# Nanobody mutations against an Aminobacter DUF427 protein

The target was the DUF427 domain-containing protein from Aminobacter.

Target sequence: MYEPQRDPTTITPFIGTVTVSFSDAIIGSSKNAKLLSIPGKDPVYFLPFEDVYFDFLTRATVADHEHLGIATYWSVNAVGEAADNFMWSYEAPEQSDAILERHAAFNPRKARIEATPADDQLRAHDIAE

Starting nanobody, numbered sequentially along the chain: QVQLQESGGGLVQAGGSLRLSCAASGQTFNIYSMGWFRQAPGKEREFVALINWRKGKTYYADSVQGRFTISRDNAETTVYLQMNSLKPEDTAVYYCAAKVDDPDYPGLLDIYWGQGTQVTVSS

All structures and changes in binding described here were predicted by computation, and none was measured.

## CDR3 and the target's Ile38 to Val44 stretch

The first candidate, Pro106→Thr + Leu108→Ile, was predicted to diminish binding. In the starting design, CDR3 Pro106 lay against the target's Leu36, Ile38, Lys41 and Val44, while Leu108 rested on target Trp88 and Asn107. The mutant could not be placed reliably, so its contacts are unknown. Two β-branched side chains may have distorted the loop, though neither can be blamed individually. The starting design remained the reference for comparison.

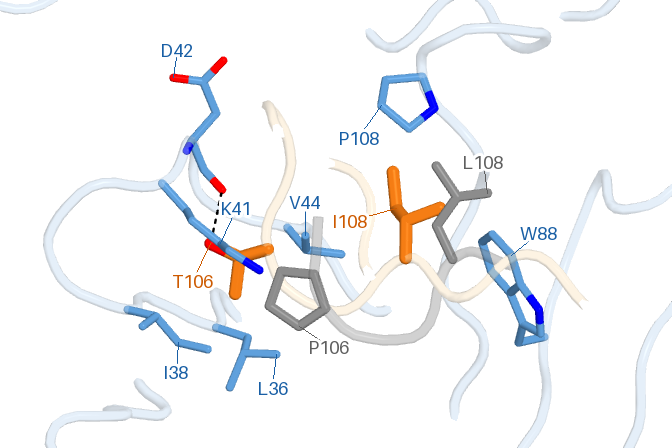
Pro106→Thr + Leu108→Ile near target Leu36, Ile38, Val44 and Trp88, with old side chains gray, new ones orange and target residues blue. These views use one predicted model apiece and draw its polar contacts as dashes; the text counts only contacts that most of the models share.

## CDR3 and the Lys55 region of CDR2

With Lys99→Ile + Leu109→Ile, the modelled interaction got stronger. Lys99, at the start of CDR3, had only grazed the target's Asp64 and Glu66, and isoleucine instead brushed target Val62. Ile109 kept leucine's contact with target Tyr73 and its backbone hydrogen bond to target Asn85. The nanobody also shifted, bringing its Tyr32 against target Asp64 and letting its Tyr59 hydrogen-bond to Asp64 and touch target Ile70. That repositioning may have mattered more than either side chain's own contacts. Both mutations entered the reference.

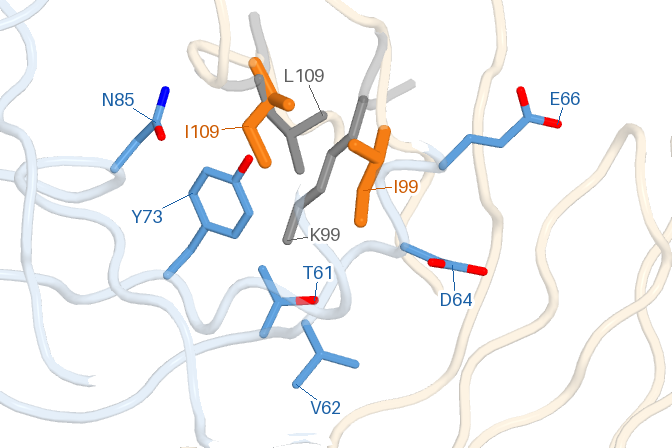
Lys99→Ile + Leu109→Ile, shown with target Val62, Asp64, Glu66, Tyr73 and Asn85.

Lys55→Arg in CDR2 left predicted affinity essentially unchanged. Lysine had formed a salt bridge with target Asp64, whereas arginine lay against target Glu66. Either basic residue plausibly suited this acidic stretch, and that particular salt bridge seemed dispensable. The reference kept lysine.

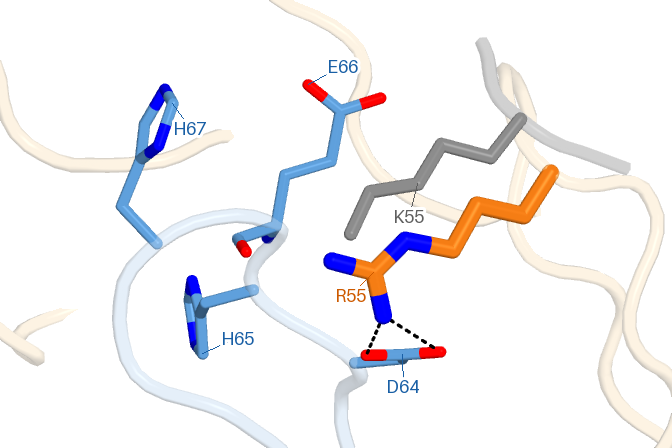
Lys55→Arg beside the target's Asp64 to His67 segment.

Ile99→Val came out behind in the prediction. Isoleucine had made only light contact with target Val62, and valine, one carbon shorter, made no consistent contact with the target. The extra reach may have helped fill the interface or support the base of CDR3. Ile99 stayed.

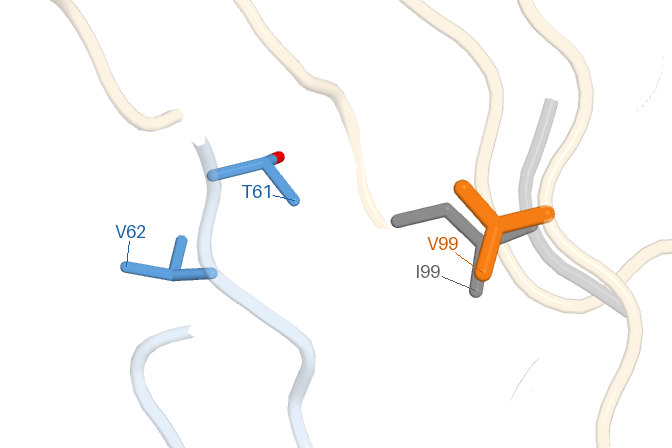
Ile99→Val near target Thr61 and Val62.

## CDR1 and the target's Asp64

Ser33→Asn was predicted to boost binding. This CDR1 serine had no lasting contact with the target, but asparagine reached target Ala63 and hydrogen-bonded to the backbone of target Asp64. Its longer, polar side chain apparently bridged a gap that serine could not. As the only change, it could take the credit, and it was carried forward.

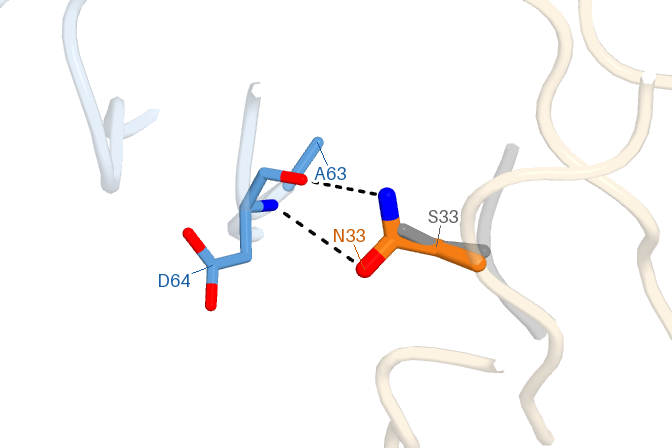
Ser33→Asn facing target Ala63 and Asp64.

## The CDR3 loop and its CDR2 neighbours

Predicted affinity decreased sharply with Gly107→Phe + Ile109→Asn. Phe107 kept glycine's backbone hydrogen bond to target Tyr73 and added contacts with target Arg6, His65, Leu68 and Trp88. Asn109 retained isoleucine's contacts and also hydrogen-bonded to Tyr73.

Elsewhere, the nanobody's Tyr32 and Asn52 found new hydrogen bonds around target Asp64 and Glu66. However, Asn52 lost its bond to the Asp64 backbone, Lys55 lost its salt bridge, and Asp104 lost its backbone pairing with target Asp42. A bulky ring in place of glycine may have displaced the loop, or position 109 may have needed a nonpolar residue. The pair was dropped.

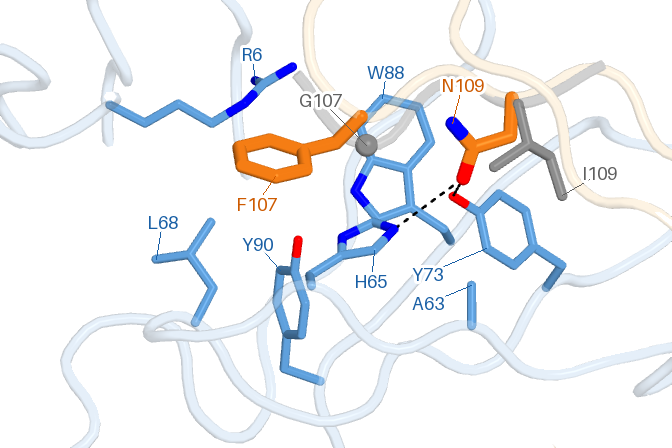
Gly107→Phe + Ile109→Asn among target Arg6, His65, Leu68, Tyr73 and Trp88.

Asn52→His + Tyr105→Phe also fell far behind the reference in the prediction. In CDR2, His52 still touched target Asp64 but lacked asparagine's hydrogen bond to its backbone. Tyr105 had nestled among target Asp42, Val44, Trp88 and Pro108, while phenylalanine met only Pro108 and neighbouring Arg109.

The nanobody also lost the Lys55 salt bridge, the pairing of Asp104 with target Asp42 and the contact of Pro106 with target Val44. Tyrosine's hydroxyl may have helped seat the loop, although the histidine could also have caused the disruption. Neither was kept.

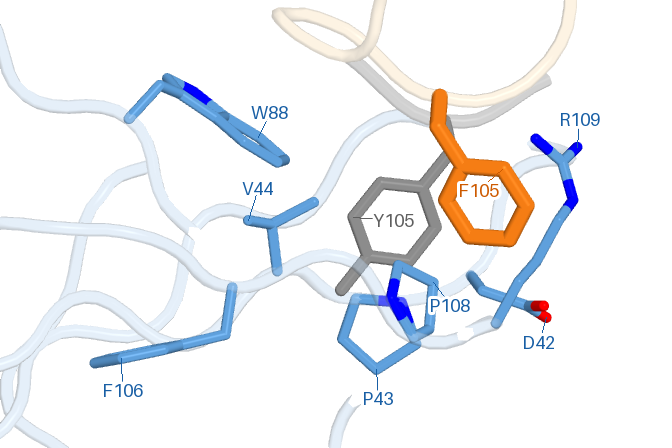
Tyr105→Phe with target Asp42, Val44, Trp88, Pro108 and Arg109.

The modelled interaction got weaker with Pro103→Glu + Pro106→Ala. Pro103's backbone had hydrogen-bonded to target Lys41, but glutamate merely skimmed target Gly40 and Lys41. Ala106 touched target Leu36 and Ile38 and paired with the Asp42 backbone, giving up proline's contacts with Lys41 and Val44.

The nanobody's Asp101 and Asp102 picked up polar interactions with Lys41, and Asn52 gained one with target Asp64. Meanwhile, Tyr105 left target Trp88 and Asn33 left target Ala63. Removing two prolines probably loosened CDR3, and both were retained in the reference.

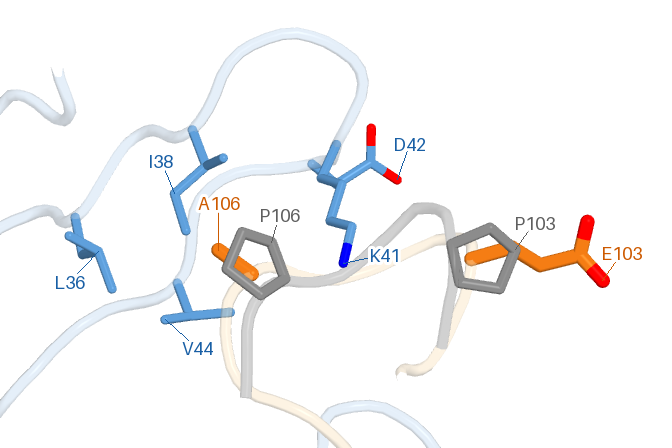
Pro103→Glu + Pro106→Ala near target Leu36, Ile38, Lys41, Asp42 and Val44.

Leu50→Glu + Tyr105→Arg was predicted to diminish binding greatly. CDR2 Leu50 had covered target Val62 and Ala63, and Tyr105 had occupied the site by target Val44 and Trp88. No trustworthy binding arrangement emerged for this candidate. Putting a charge against either largely nonpolar surface would be expected to carry a desolvation cost, and the reference stayed as it was.

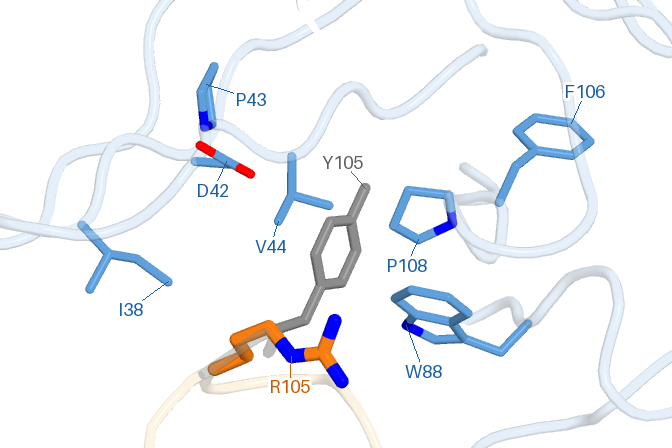
Tyr105→Arg beside target Asp42, Val44, Trp88 and Pro108.

## Around the target's Asp64 and Tyr73

For Asn33→Ser + Ile109→Ser, predicted affinity dropped steeply. The first mutation undid the asparagine that reached target Ala63 and Asp64, and the second removed the hydrophobic side chain lying against target Tyr73. The model could not settle on a dependable complex. Serine had already come out behind asparagine at 33, but the share due to 109 could not be separated. Both mutations were discarded.

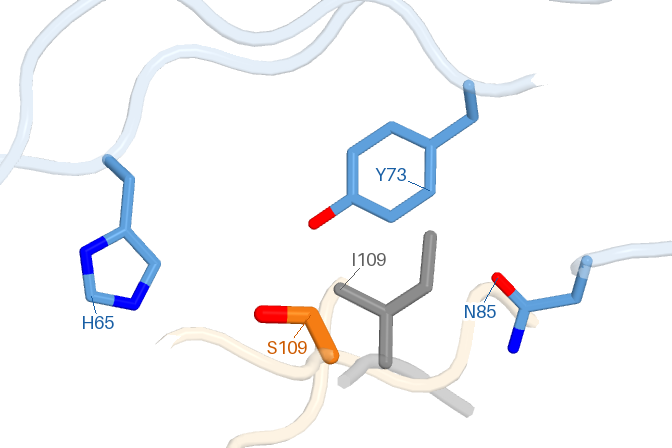
Ile109→Ser near target His65, Tyr73 and Asn85.

Tyr59→Leu came out level with the reference in the prediction. The CDR2 tyrosine had hydrogen-bonded to target Asp64 and leaned on both Asp64 and Ile70. Leucine kept Ile70 and added target Val62, while the nanobody's Asn52 gained a hydrogen bond to Asp64. These exchanges may have balanced out, and Tyr59 stayed.

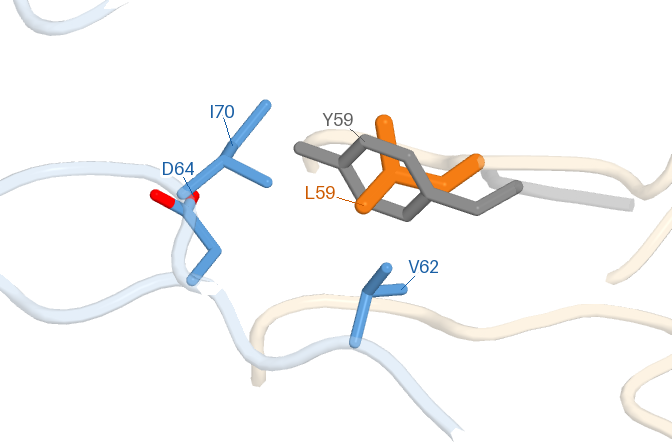
Tyr59→Leu with target Val62, Asp64 and Ile70.

Asp102→Gln + Ile109→Leu made the modelled interaction much weaker. Asp102's salt bridge with target Arg109 became a hydrogen bond from neutral glutamine. Leu109 kept the contacts with target Tyr73 and Asn85 and added His65. The nanobody's Asn52 gained a bond to target Asp64, while Asn33 lost touch with target Ala63. Losing the charge pair is a plausible cause, but returning to leucine may have contributed. Neither mutation was adopted.

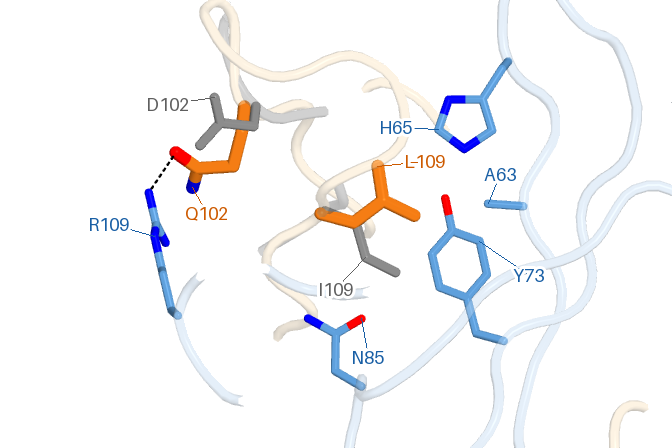
Asp102→Gln + Ile109→Leu, shown with target His65, Tyr73, Asn85 and Arg109.

## CDR1 and the flanks of CDR3

Predicted affinity increased with Tyr32→Asp + Ile111→Thr. CDR1 Tyr32 had by then only glanced off target Glu66, and aspartate made no persistent contact. Ile111, late in CDR3, had no regular partner either, but threonine hydrogen-bonded to target Asn85.

Ile109's backbone bond to Asn85 disappeared, and the nanobody's Asn52 traded its bond to the target Asp64 backbone for one to the side chain. A small hydroxyl group facing an amide is a reasonable source of the gain, although Thr111 was never tested alone. The pair became part of the reference.

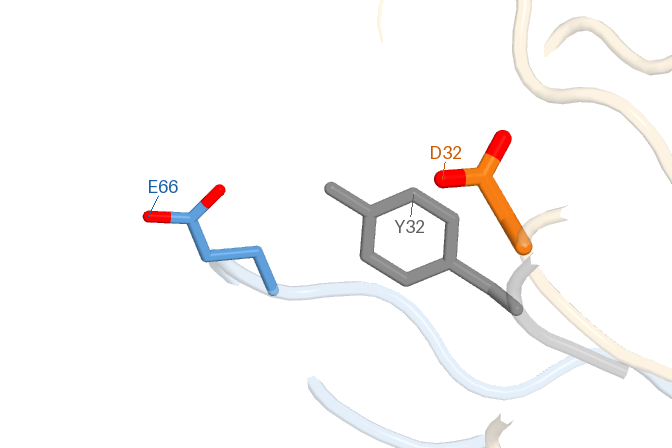
Tyr32→Asp near target Glu66.

Asn33→His + Asp101→Lys came out behind in the prediction. His33 reproduced asparagine's contacts with target Asp64. In CDR3, Lys101 replaced aspartate's hydrogen bond to target His65 with a nonpolar contact there and a bond to the Asp64 backbone. However, the nanobody's Asn52 lost its hold on Asp64, and Leu50 moved off target Ala63. The two larger side chains may have crowded CDR2 away, and they were not carried forward.

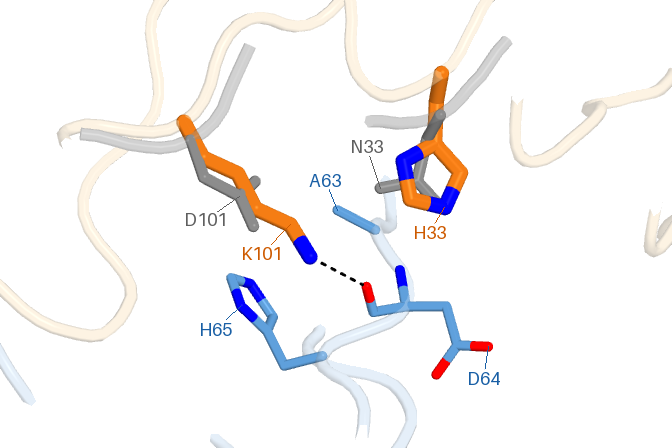
Asn33→His + Asp101→Lys facing target Ala63, Asp64 and His65.

A large predicted loss of binding followed Arg54→Lys + Ile109→Ala. CDR2 Arg54 had no stable target contact, and lysine only brushed target Glu66. Alanine formed a backbone hydrogen bond to target Asn85 but lost isoleucine's packing against Tyr73 and Asn85. The nanobody's Thr111 lost its hydrogen bond and Leu108 parted from target Pro108, despite a new salt bridge between its Lys57 and target Glu94. Shrinking residue 109 seemed the likelier cause, and the reference was unchanged.

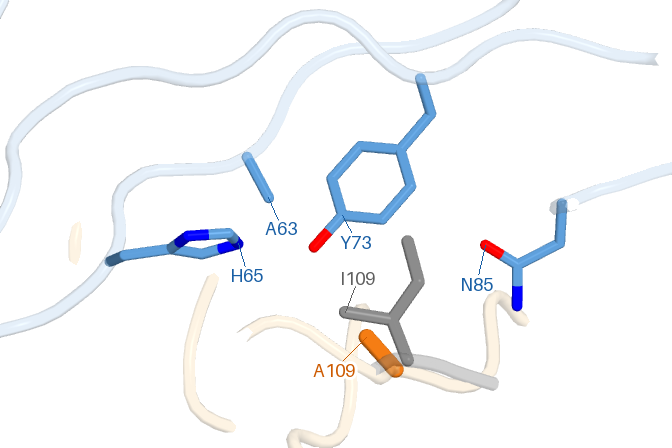
Ile109→Ala with target His65, Tyr73 and Asn85.

Tyr59→Phe + Thr111→Asn made no real difference to the modelled interaction. Phe59 still lay against target Asp64 and Ile70 but could not form tyrosine's hydrogen bond, while Asn111 preserved the bond to target Asn85. As with Leu59, the hydroxyl at 59 appeared optional. The reference kept Tyr59 and Thr111.

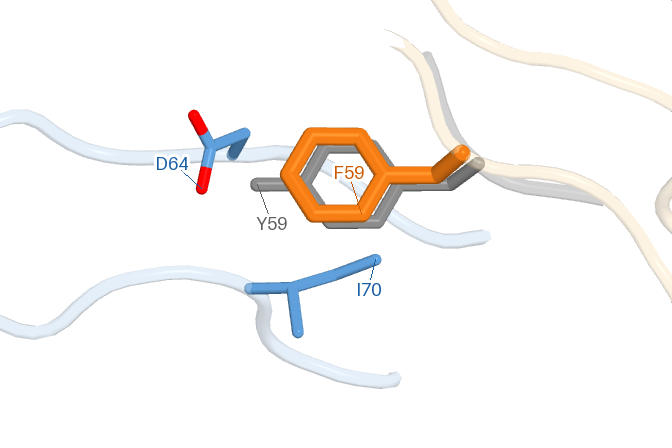
Tyr59→Phe beside target Asp64 and Ile70.

## CDR3 near the target's Trp88 and Ile38

Asn33→Ala + Leu108→Pro was predicted to weaken binding severely. Asn33 had bonded to the target Asp64 backbone, and Leu108 had spanned target Trp88, Asn107, Pro108 and Arg109. The mutant's placement was too uncertain to interpret. Alanine lacks the amide, and proline would both shorten the side chain and constrain the backbone, so either could have hurt. Both were set aside.

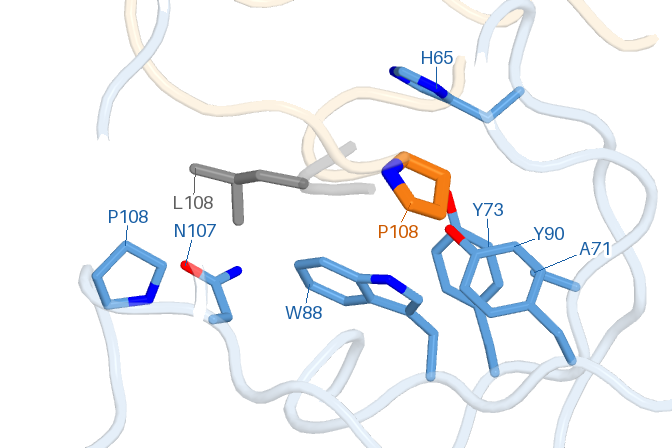
Leu108→Pro near target Tyr73, Trp88, Asn107 and Pro108.

With Pro106→Leu alone, predicted affinity decreased. Leucine kept proline's contact with target Ile38 but left Lys41 and Val44 and reached Leu68 instead. Together with the threonine and alanine candidates, this suggested that proline's compact, rigid ring mattered beyond simple hydrophobicity. Pro106 stayed.

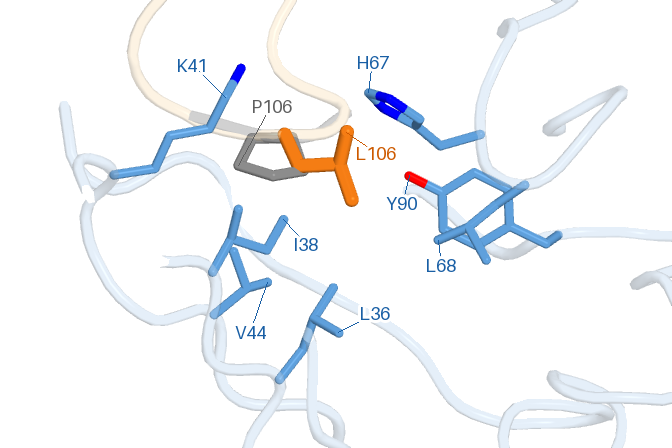
Pro106→Leu among target Ile38, Lys41, Val44 and Leu68.

## What this target wants from a binder

The best design carried Tyr32→Asp + Ser33→Asn + Lys99→Ile + Leu109→Ile + Ile111→Thr. It came out far ahead of the start in the prediction, with a confidently modelled interface.

Final nanobody: QVQLQESGGGLVQAGGSLRLSCAASGQTFNIDNMGWFRQAPGKEREFVALINWRKGKTYYADSVQGRFTISRDNAETTVYLQMNSLKPEDTAVYYCAAIVDDPDYPGLIDTYWGQGTQVTVSS

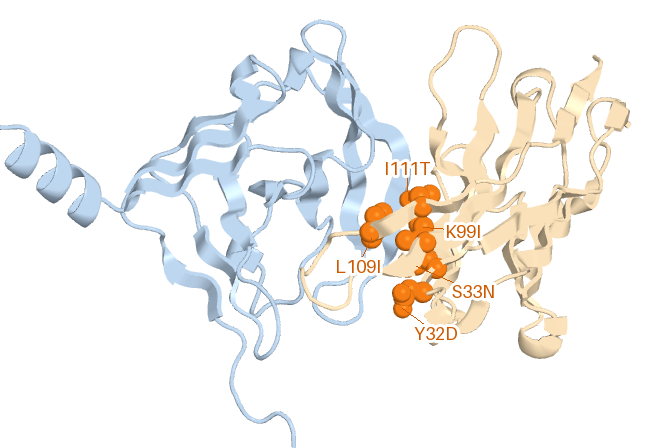
The whole final complex, with the target pale blue, the nanobody pale orange and side chains that differ from the start as orange spheres.

The predictions favor keeping the centre of CDR3 intact. That means acidic Asp102 opposite target Arg109, the backbones of Pro103 and Asp104 bonded to target Lys41 and Asp42, and glycine at 107. Tyr105, Pro106 and Leu108 supply the packing across target Ile38, Val44, Trp88 and Pro108, with isoleucine at 109 against target Tyr73. Of these preferences, only Pro106 was isolated by a single mutation.

Along the target's Val62 to His65 stretch, they favor nonpolar Leu50 and Ile99 by Val62 and Ala63, and compact polar residues at Asn33, Asn52 and Asp101 for Asp64 and His65. Position 111 appears to suit a small hydrogen-bonding residue facing target Asn85. There is latitude at 55, for lysine or arginine, and at 59, for tyrosine, phenylalanine or leucine.

The changes to avoid, on these predictions, are replacing the CDR3 prolines, putting charges on the nonpolar patches, adding bulk at 107, shortening 99, and making 109 small or polar. New contacts at a mutated site did not ensure stronger predicted binding when established ones were lost elsewhere.